Sequence variants of a minibinder against GvpU

The target was gas vesicle protein GvpU from Bacillaceae.

Target sequence: MSLNSRDTILEMLVQAANKHDFSLNLTVNMKGSLVTGTLISAREYFEEMSEVFEGGNDLSRKISDKLLSASKQNVEQADEAAFIHLKDAKVYCGDSKPTPSGSEFLWRGRLDQADGFFLGKISEDE

Starting binder sequence: SNNRYGLPPDDRRGLIVLKKIFQKELRELEEALAAGKAKDPDATREKIAMVRAAIAFFAAVLQ

All structures and binding outcomes described here were computed, and none was measured in an experiment.

After F58L and V61M were made in round 1, the binder was predicted to bind as before. Both positions lay in its second helix. Neither the starting design nor the variant could be placed reliably on the target, so no contacts could be compared, and the starting design was retained.

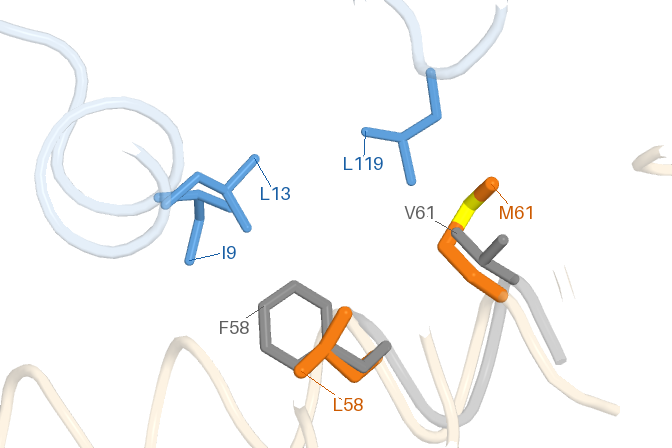
Binder mutations F58L and V61M with target Ile9, Leu13 and Leu119; close-ups show old side chains in gray, new ones in orange and target residues in blue. These views use one predicted model apiece and draw its polar contacts as dashes; the text follows the consensus of the predictions, so the two can differ.

In round 2, the F57I mutation was predicted to compromise affinity for the target. It exchanged an aromatic ring in the second helix for a smaller, branched side chain. No dependable binding mode was available, but the result suggested that hydrophobicity alone was not enough here.

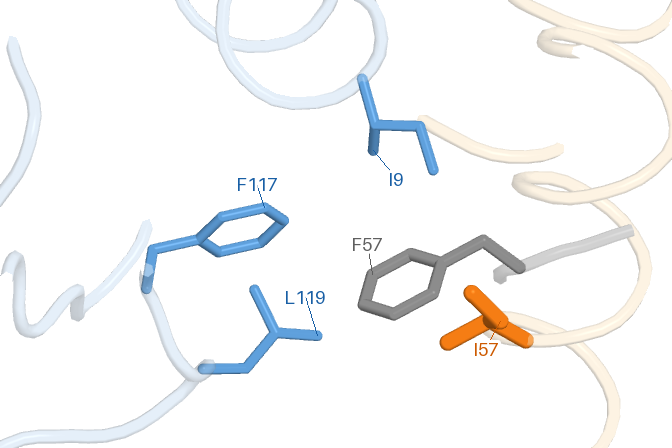
Binder mutation F57I with target Ile9, Phe117 and Leu119.

Relative to the starting design, F57W in round 3 was expected to bind about the same and was not kept. Placement on the target remained uncertain, although the contrast with isoleucine was consistent with a preference for an aromatic ring at binder position 57.

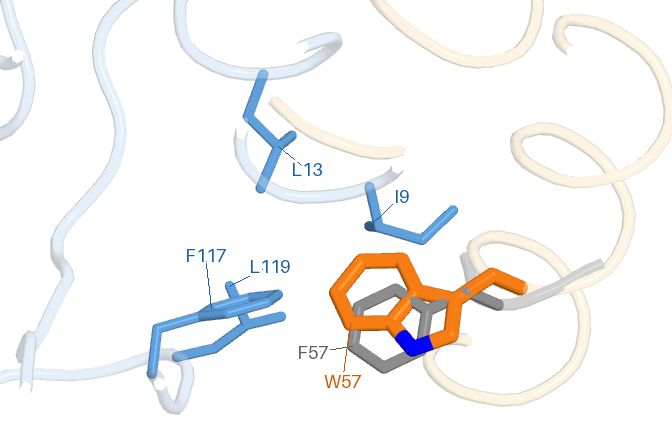
Binder mutation F57W with target Ile9, Leu13, Phe117 and Leu119.

In the E46I variant of round 4, the modelled interaction with the target was preserved. Trading a negative charge in the second helix for a hydrophobic group brought neither an evident benefit nor a well-defined complex, and the binder kept Glu46.

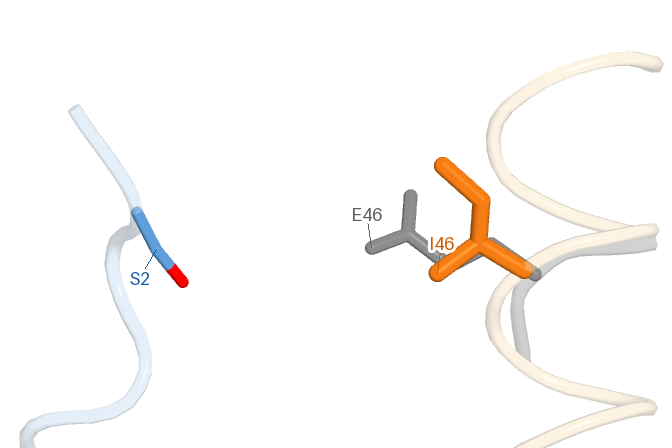
Binder mutation E46I with target Ser2.

Introducing Y5I and F57R in round 5 decreased the binder's predicted affinity. The pair removed aromatic rings from the N-terminal loop and the second helix, adding a positive charge at the latter. Without reliable contacts or separate variants, the loss could not be assigned to either mutation.

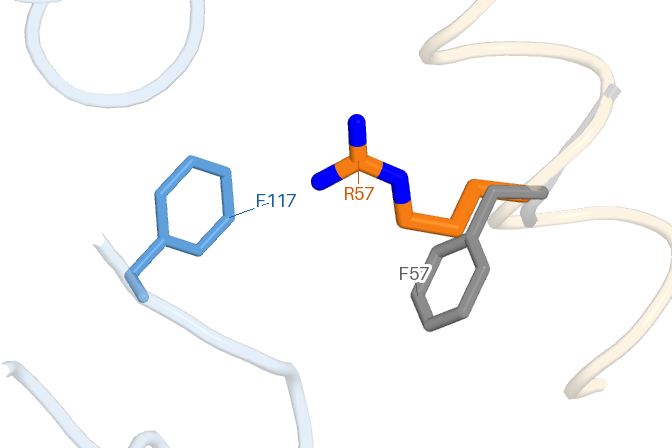
Binder mutation F57R with target Phe117, the earlier binder superimposed on the variant's pose.

After A54I in round 6, the binder was predicted to bind more loosely. Isoleucine is bulkier than alanine and less favorable in a helix, so its branched shape may have suited this part of the second helix poorly. The complex was too uncertain to check that inference.

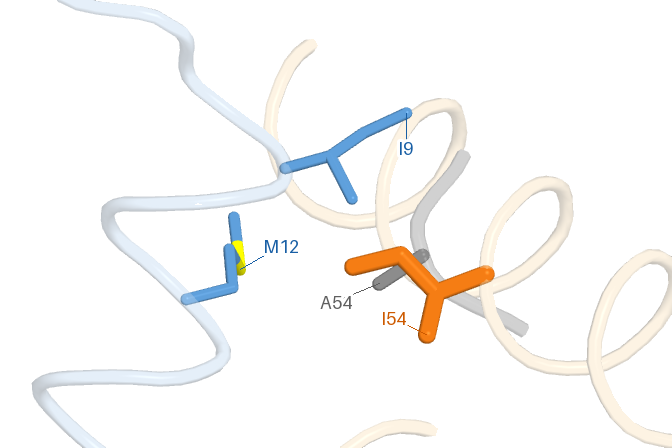
Binder mutation A54I with target Ile9 and Met12.

In round 7, the K47V and F58V mutations together were predicted to spare affinity. Valines replaced a charged and an aromatic residue in the second helix, again without a settled binding mode. The starting design remained the best design so far.

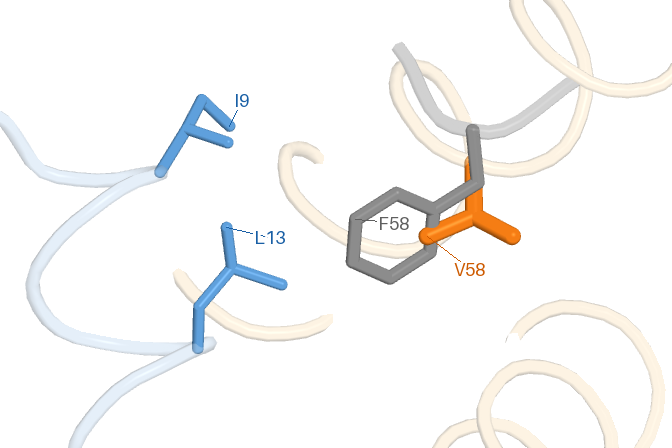
Binder mutation F58V with target Ile9 and Leu13.

Relative to the starting design, F58L alone in round 8 was predicted to bind better, and it was carried forward. The binder now took a defined position on the target, but its Leu58 made no persistent contact there, so direct contacts did not explain the gain. Leucine may have let the neighboring side chains settle more comfortably. Comparison with round 1 suggested that V61M had offset this benefit.

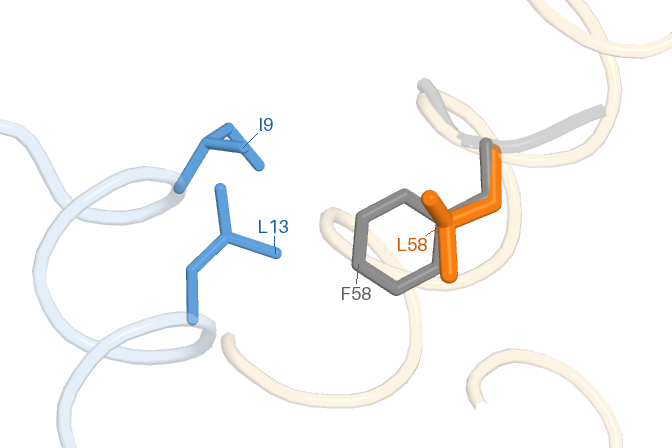
Binder mutation F58L with target Ile9 and Leu13.

In the L18A and F57W variant of round 9, the computed interaction was weakened. In the best design so far, Leu18 of the binder's first helix rested against target Phe22, while binder Phe57 lay against target Ile9, Phe117 and Leu119. The variant had no reliable placement. Since F57W had been neutral earlier, shortening Leu18 was a plausible cause, but that comparison came from a different background.

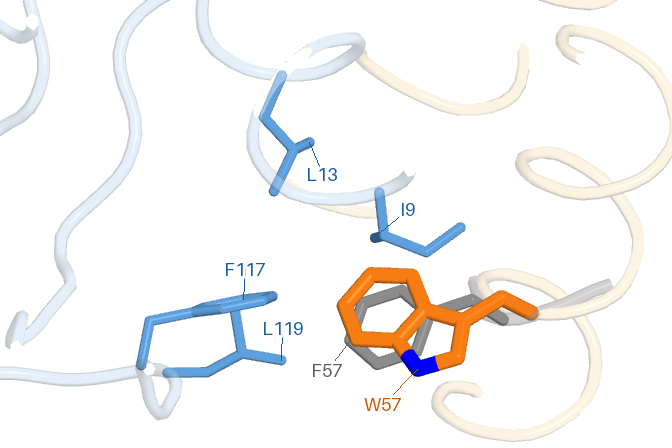
Binder mutation F57W with target Ile9, Leu13, Phe117 and Leu119.

Introducing K47Y in round 10 left predicted affinity essentially unchanged. Binder Lys47 had formed a hydrogen bond with target Gln15, whereas the tyrosine leaned on target Met12. Nonpolar packing apparently compensated for the lost polar contact without improving on it, and the mutation was not adopted.

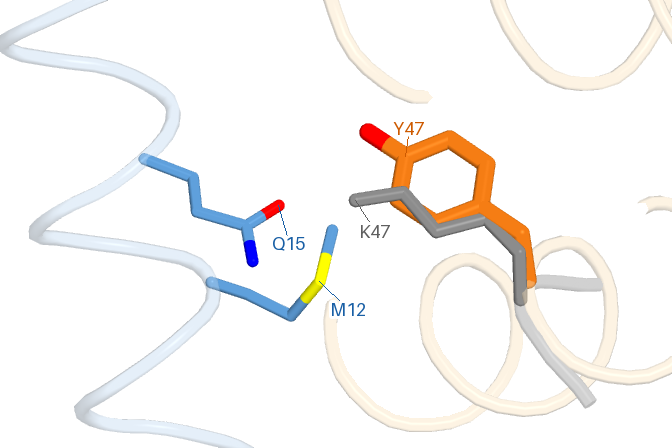
Binder mutation K47Y with target Met12 and Gln15.

After A54Q and F57V in round 11, the binder was expected to bind far more loosely. Its Ala54 had sat against target Met12, and its Phe57 had covered the hydrophobic patch of target Ile9, Phe117 and Leu119. With a longer, polar side chain at the first site and a much shorter one at the second, the binding mode became uncertain. This round did not separate their effects.

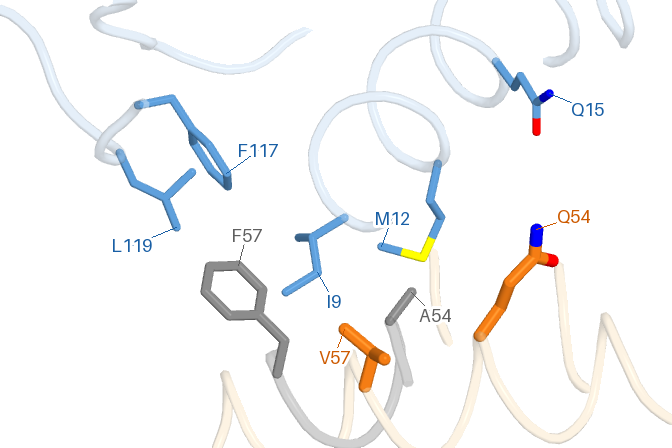
Binder mutations A54Q and F57V with target Ile9, Met12, Gln15, Phe117 and Leu119.

In round 12, the F22Y mutation was predicted to leave affinity intact. The binder's own Phe22, in the first helix, had touched target Met12 and Ala16, and tyrosine retained only Met12. Elsewhere, binder Asp11 and Leu15 gained packing against target Leu24, and the Asp11 hydrogen bond moved from the side chain of target Asn25 to its backbone. Binder Lys47 and Met50 lost their contacts with target Gln15 and Met12, respectively. These changes appeared to balance, and the F58L design was retained.

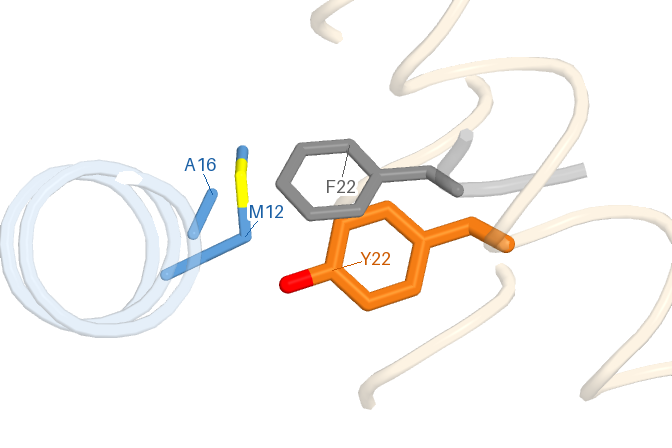
Binder mutation F22Y with target Met12 and Ala16.

Relative to the best design so far, L18V with F57M in round 13 was predicted to bind far worse. Both replacements were hydrophobic, yet the variant could not be positioned with confidence. Valine may have fallen short of target Phe22, or flexible methionine may have been a poor substitute for a flat ring against target Ile9, Phe117 and Leu119.

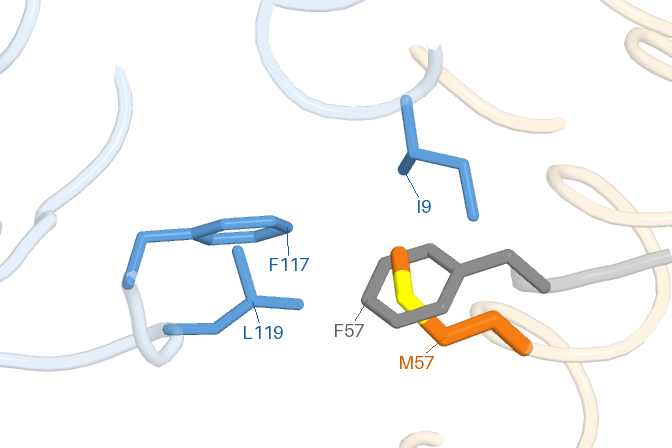
Binder mutation F57M with target Ile9, Phe117 and Leu119.

In the G14F and F57T variant of round 14, the modelled interaction was greatly weakened, and no clear binding mode remained. Gly14, in the binder's first helix, had only grazed target Phe22, and there may have been no room for a ring. Threonine also put a small, polar group where binder Phe57 had met the hydrophobic patch. Either change could have been responsible.

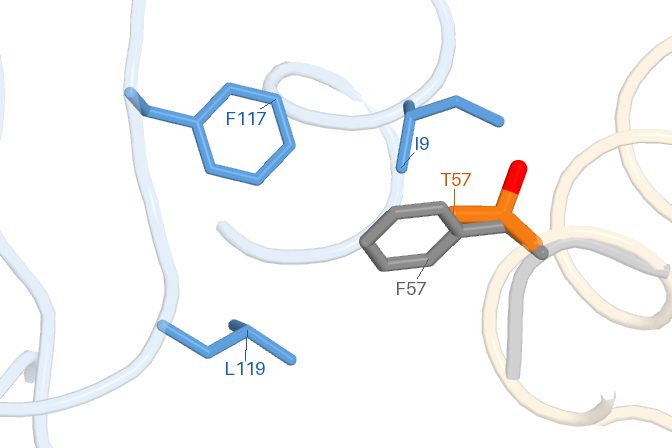
Binder mutation F57T with target Ile9, Phe117 and Leu119, the variant superimposed on the earlier design's pose.

Introducing A54H in round 15 increased predicted affinity, and the mutation was carried forward with F58L. Histidine lay against target Met12, as alanine had, but the binder shifted. Its Asp11 exchanged packing and side-chain hydrogen bonding with target Asn25 for packing against target Leu24 and a bond to the Asn25 backbone. Binder Leu18 took over contact with target Ala16 from binder Phe22. The gain may have come from this overall reseating, with the flat, polar ring fitting where branched isoleucine had not in the starting background.

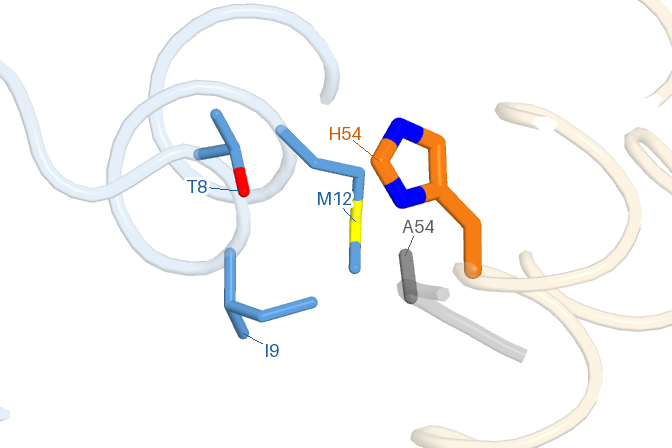
Binder mutation A54H with target Thr8, Ile9 and Met12.

After D11E in round 16, the binder was predicted to bind more loosely. The longer acid in the first helix kept the contact with target Leu24 and the bond to the backbone of target Asn25, and added packing and a side-chain hydrogen bond with Asn25. However, Leu7 in the binder's loop lost contact with target Leu119. The local additions may not have repaid that loss of hydrophobic packing.

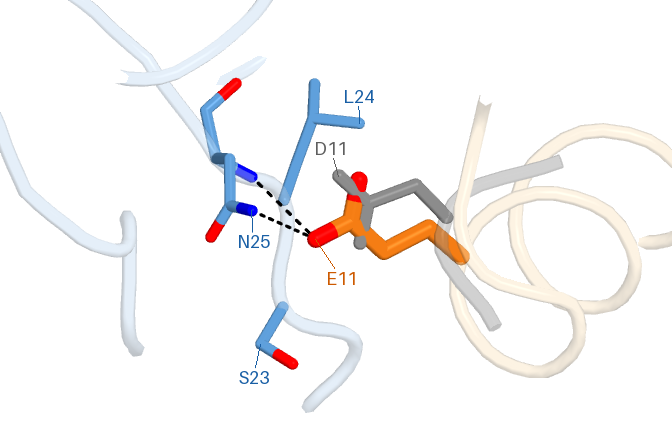
Binder mutation D11E with target Ser23, Leu24 and Asn25.

In round 17, the F57V mutation was predicted to compromise affinity severely. In the best design so far, binder Phe57 rested on target Ile9 and Met12, whereas with valine the complex was no longer well defined. Valine was probably too short to cover this nonpolar surface. Its effect in isolation suggested that it could also have accounted for the loss in round 11.

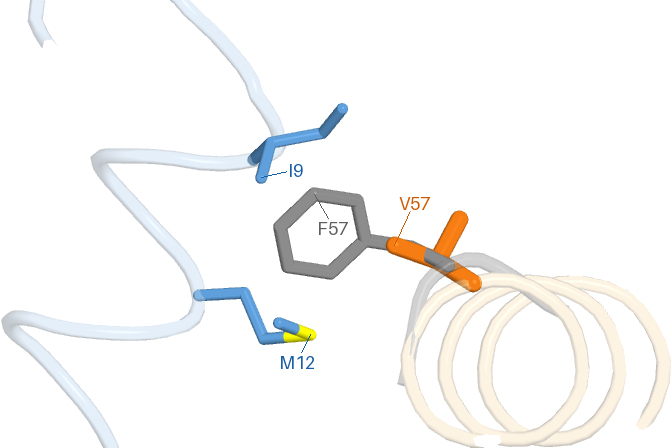
Binder mutation F57V with target Ile9 and Met12.

Relative to the best design so far, I21S with H54W in round 18 was expected to bind far worse. Ile21 in the binder's first helix had contacted target His20, and binder His54 had contacted target Met12, but the variant lacked a dependable placement. Serine may have removed useful packing, or tryptophan may have crowded the target helix. Neither was tested alone.

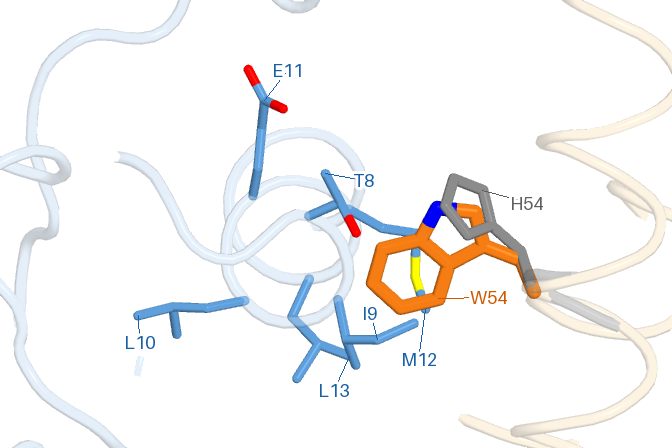
Binder mutation H54W with target Thr8, Ile9, Leu10, Glu11, Met12 and Leu13, the variant superimposed on the earlier design's pose.

In the F22K and A53T variant of round 19, the predicted interaction was greatly strengthened, and both mutations were kept. Binder Lys22 maintained the packing that phenylalanine had made against target Met12, presumably through its hydrocarbon stem. In the second helix, Thr53 brushed target Ile9, where alanine had made no lasting contact. Binder His54 now formed hydrogen bonds with the backbone and side chain of target Thr8, and target Met12 gained contact with binder Leu18 while losing it with Phe57. The benefit may thus have been largely indirect, and neither mutation could be credited individually.

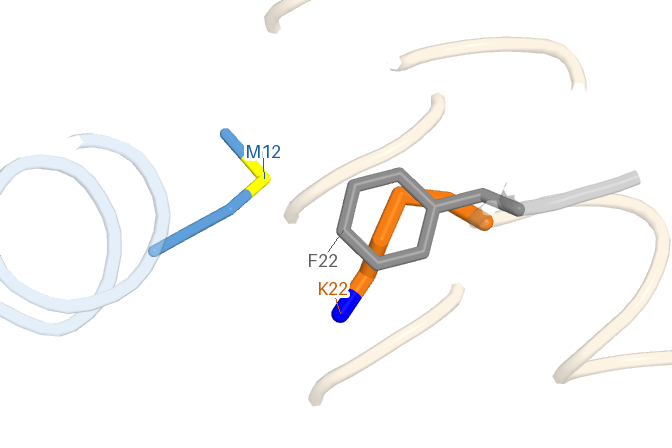
Binder mutation F22K with target Met12.

The best design overall carried F22K, A53T, A54H and F58L. It was predicted to bind far better than the starting design, through a confidently modelled interface.

Final binder sequence: SNNRYGLPPDDRRGLIVLKKIKQKELRELEEALAAGKAKDPDATREKIAMVRTHIAFLAAVLQ

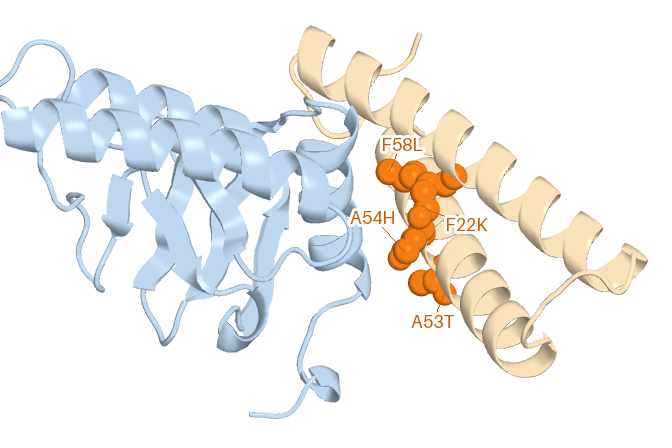
The final complex, with the target in pale blue, the binder in pale orange and side chains that differ from the start as orange spheres.

Taken together, the predictions favored a largely hydrophobic binding face supported by hydrogen bonds. In the binder's second helix, the clearest preference was for phenylalanine at position 57, against target Ile9, Phe117 and Leu119. Beside it, leucine was preferred to phenylalanine at position 58 and ultimately reached target Met12, while binder Val61 and the loop residue Leu7 covered target Leu119. In the first helix, aliphatic side chains carried the packing: Leu15 against target Phe22, Leu18 against target Met12, Ala16 and Phe22, and Ile21 against target His20. Binder position 22 needed no ring to reach target Met12, and lysine was favored there in combination with Thr53. The preferred polar residues were histidine at binder position 54, bonded to target Thr8 while touching Met12, and aspartate at position 11, bonded to the backbone of target Asn25 while touching Leu24.

The predictions disfavored smaller, branched side chains at binder position 57, isoleucine at 54 and the longer glutamate at 11, even though glutamate added contacts. Evidence from paired mutations, and therefore less certain, also argued against methionine or polar residues at 57, shorter side chains at 18 and 21, phenylalanine at 14, tryptophan at 54 and methionine at 61.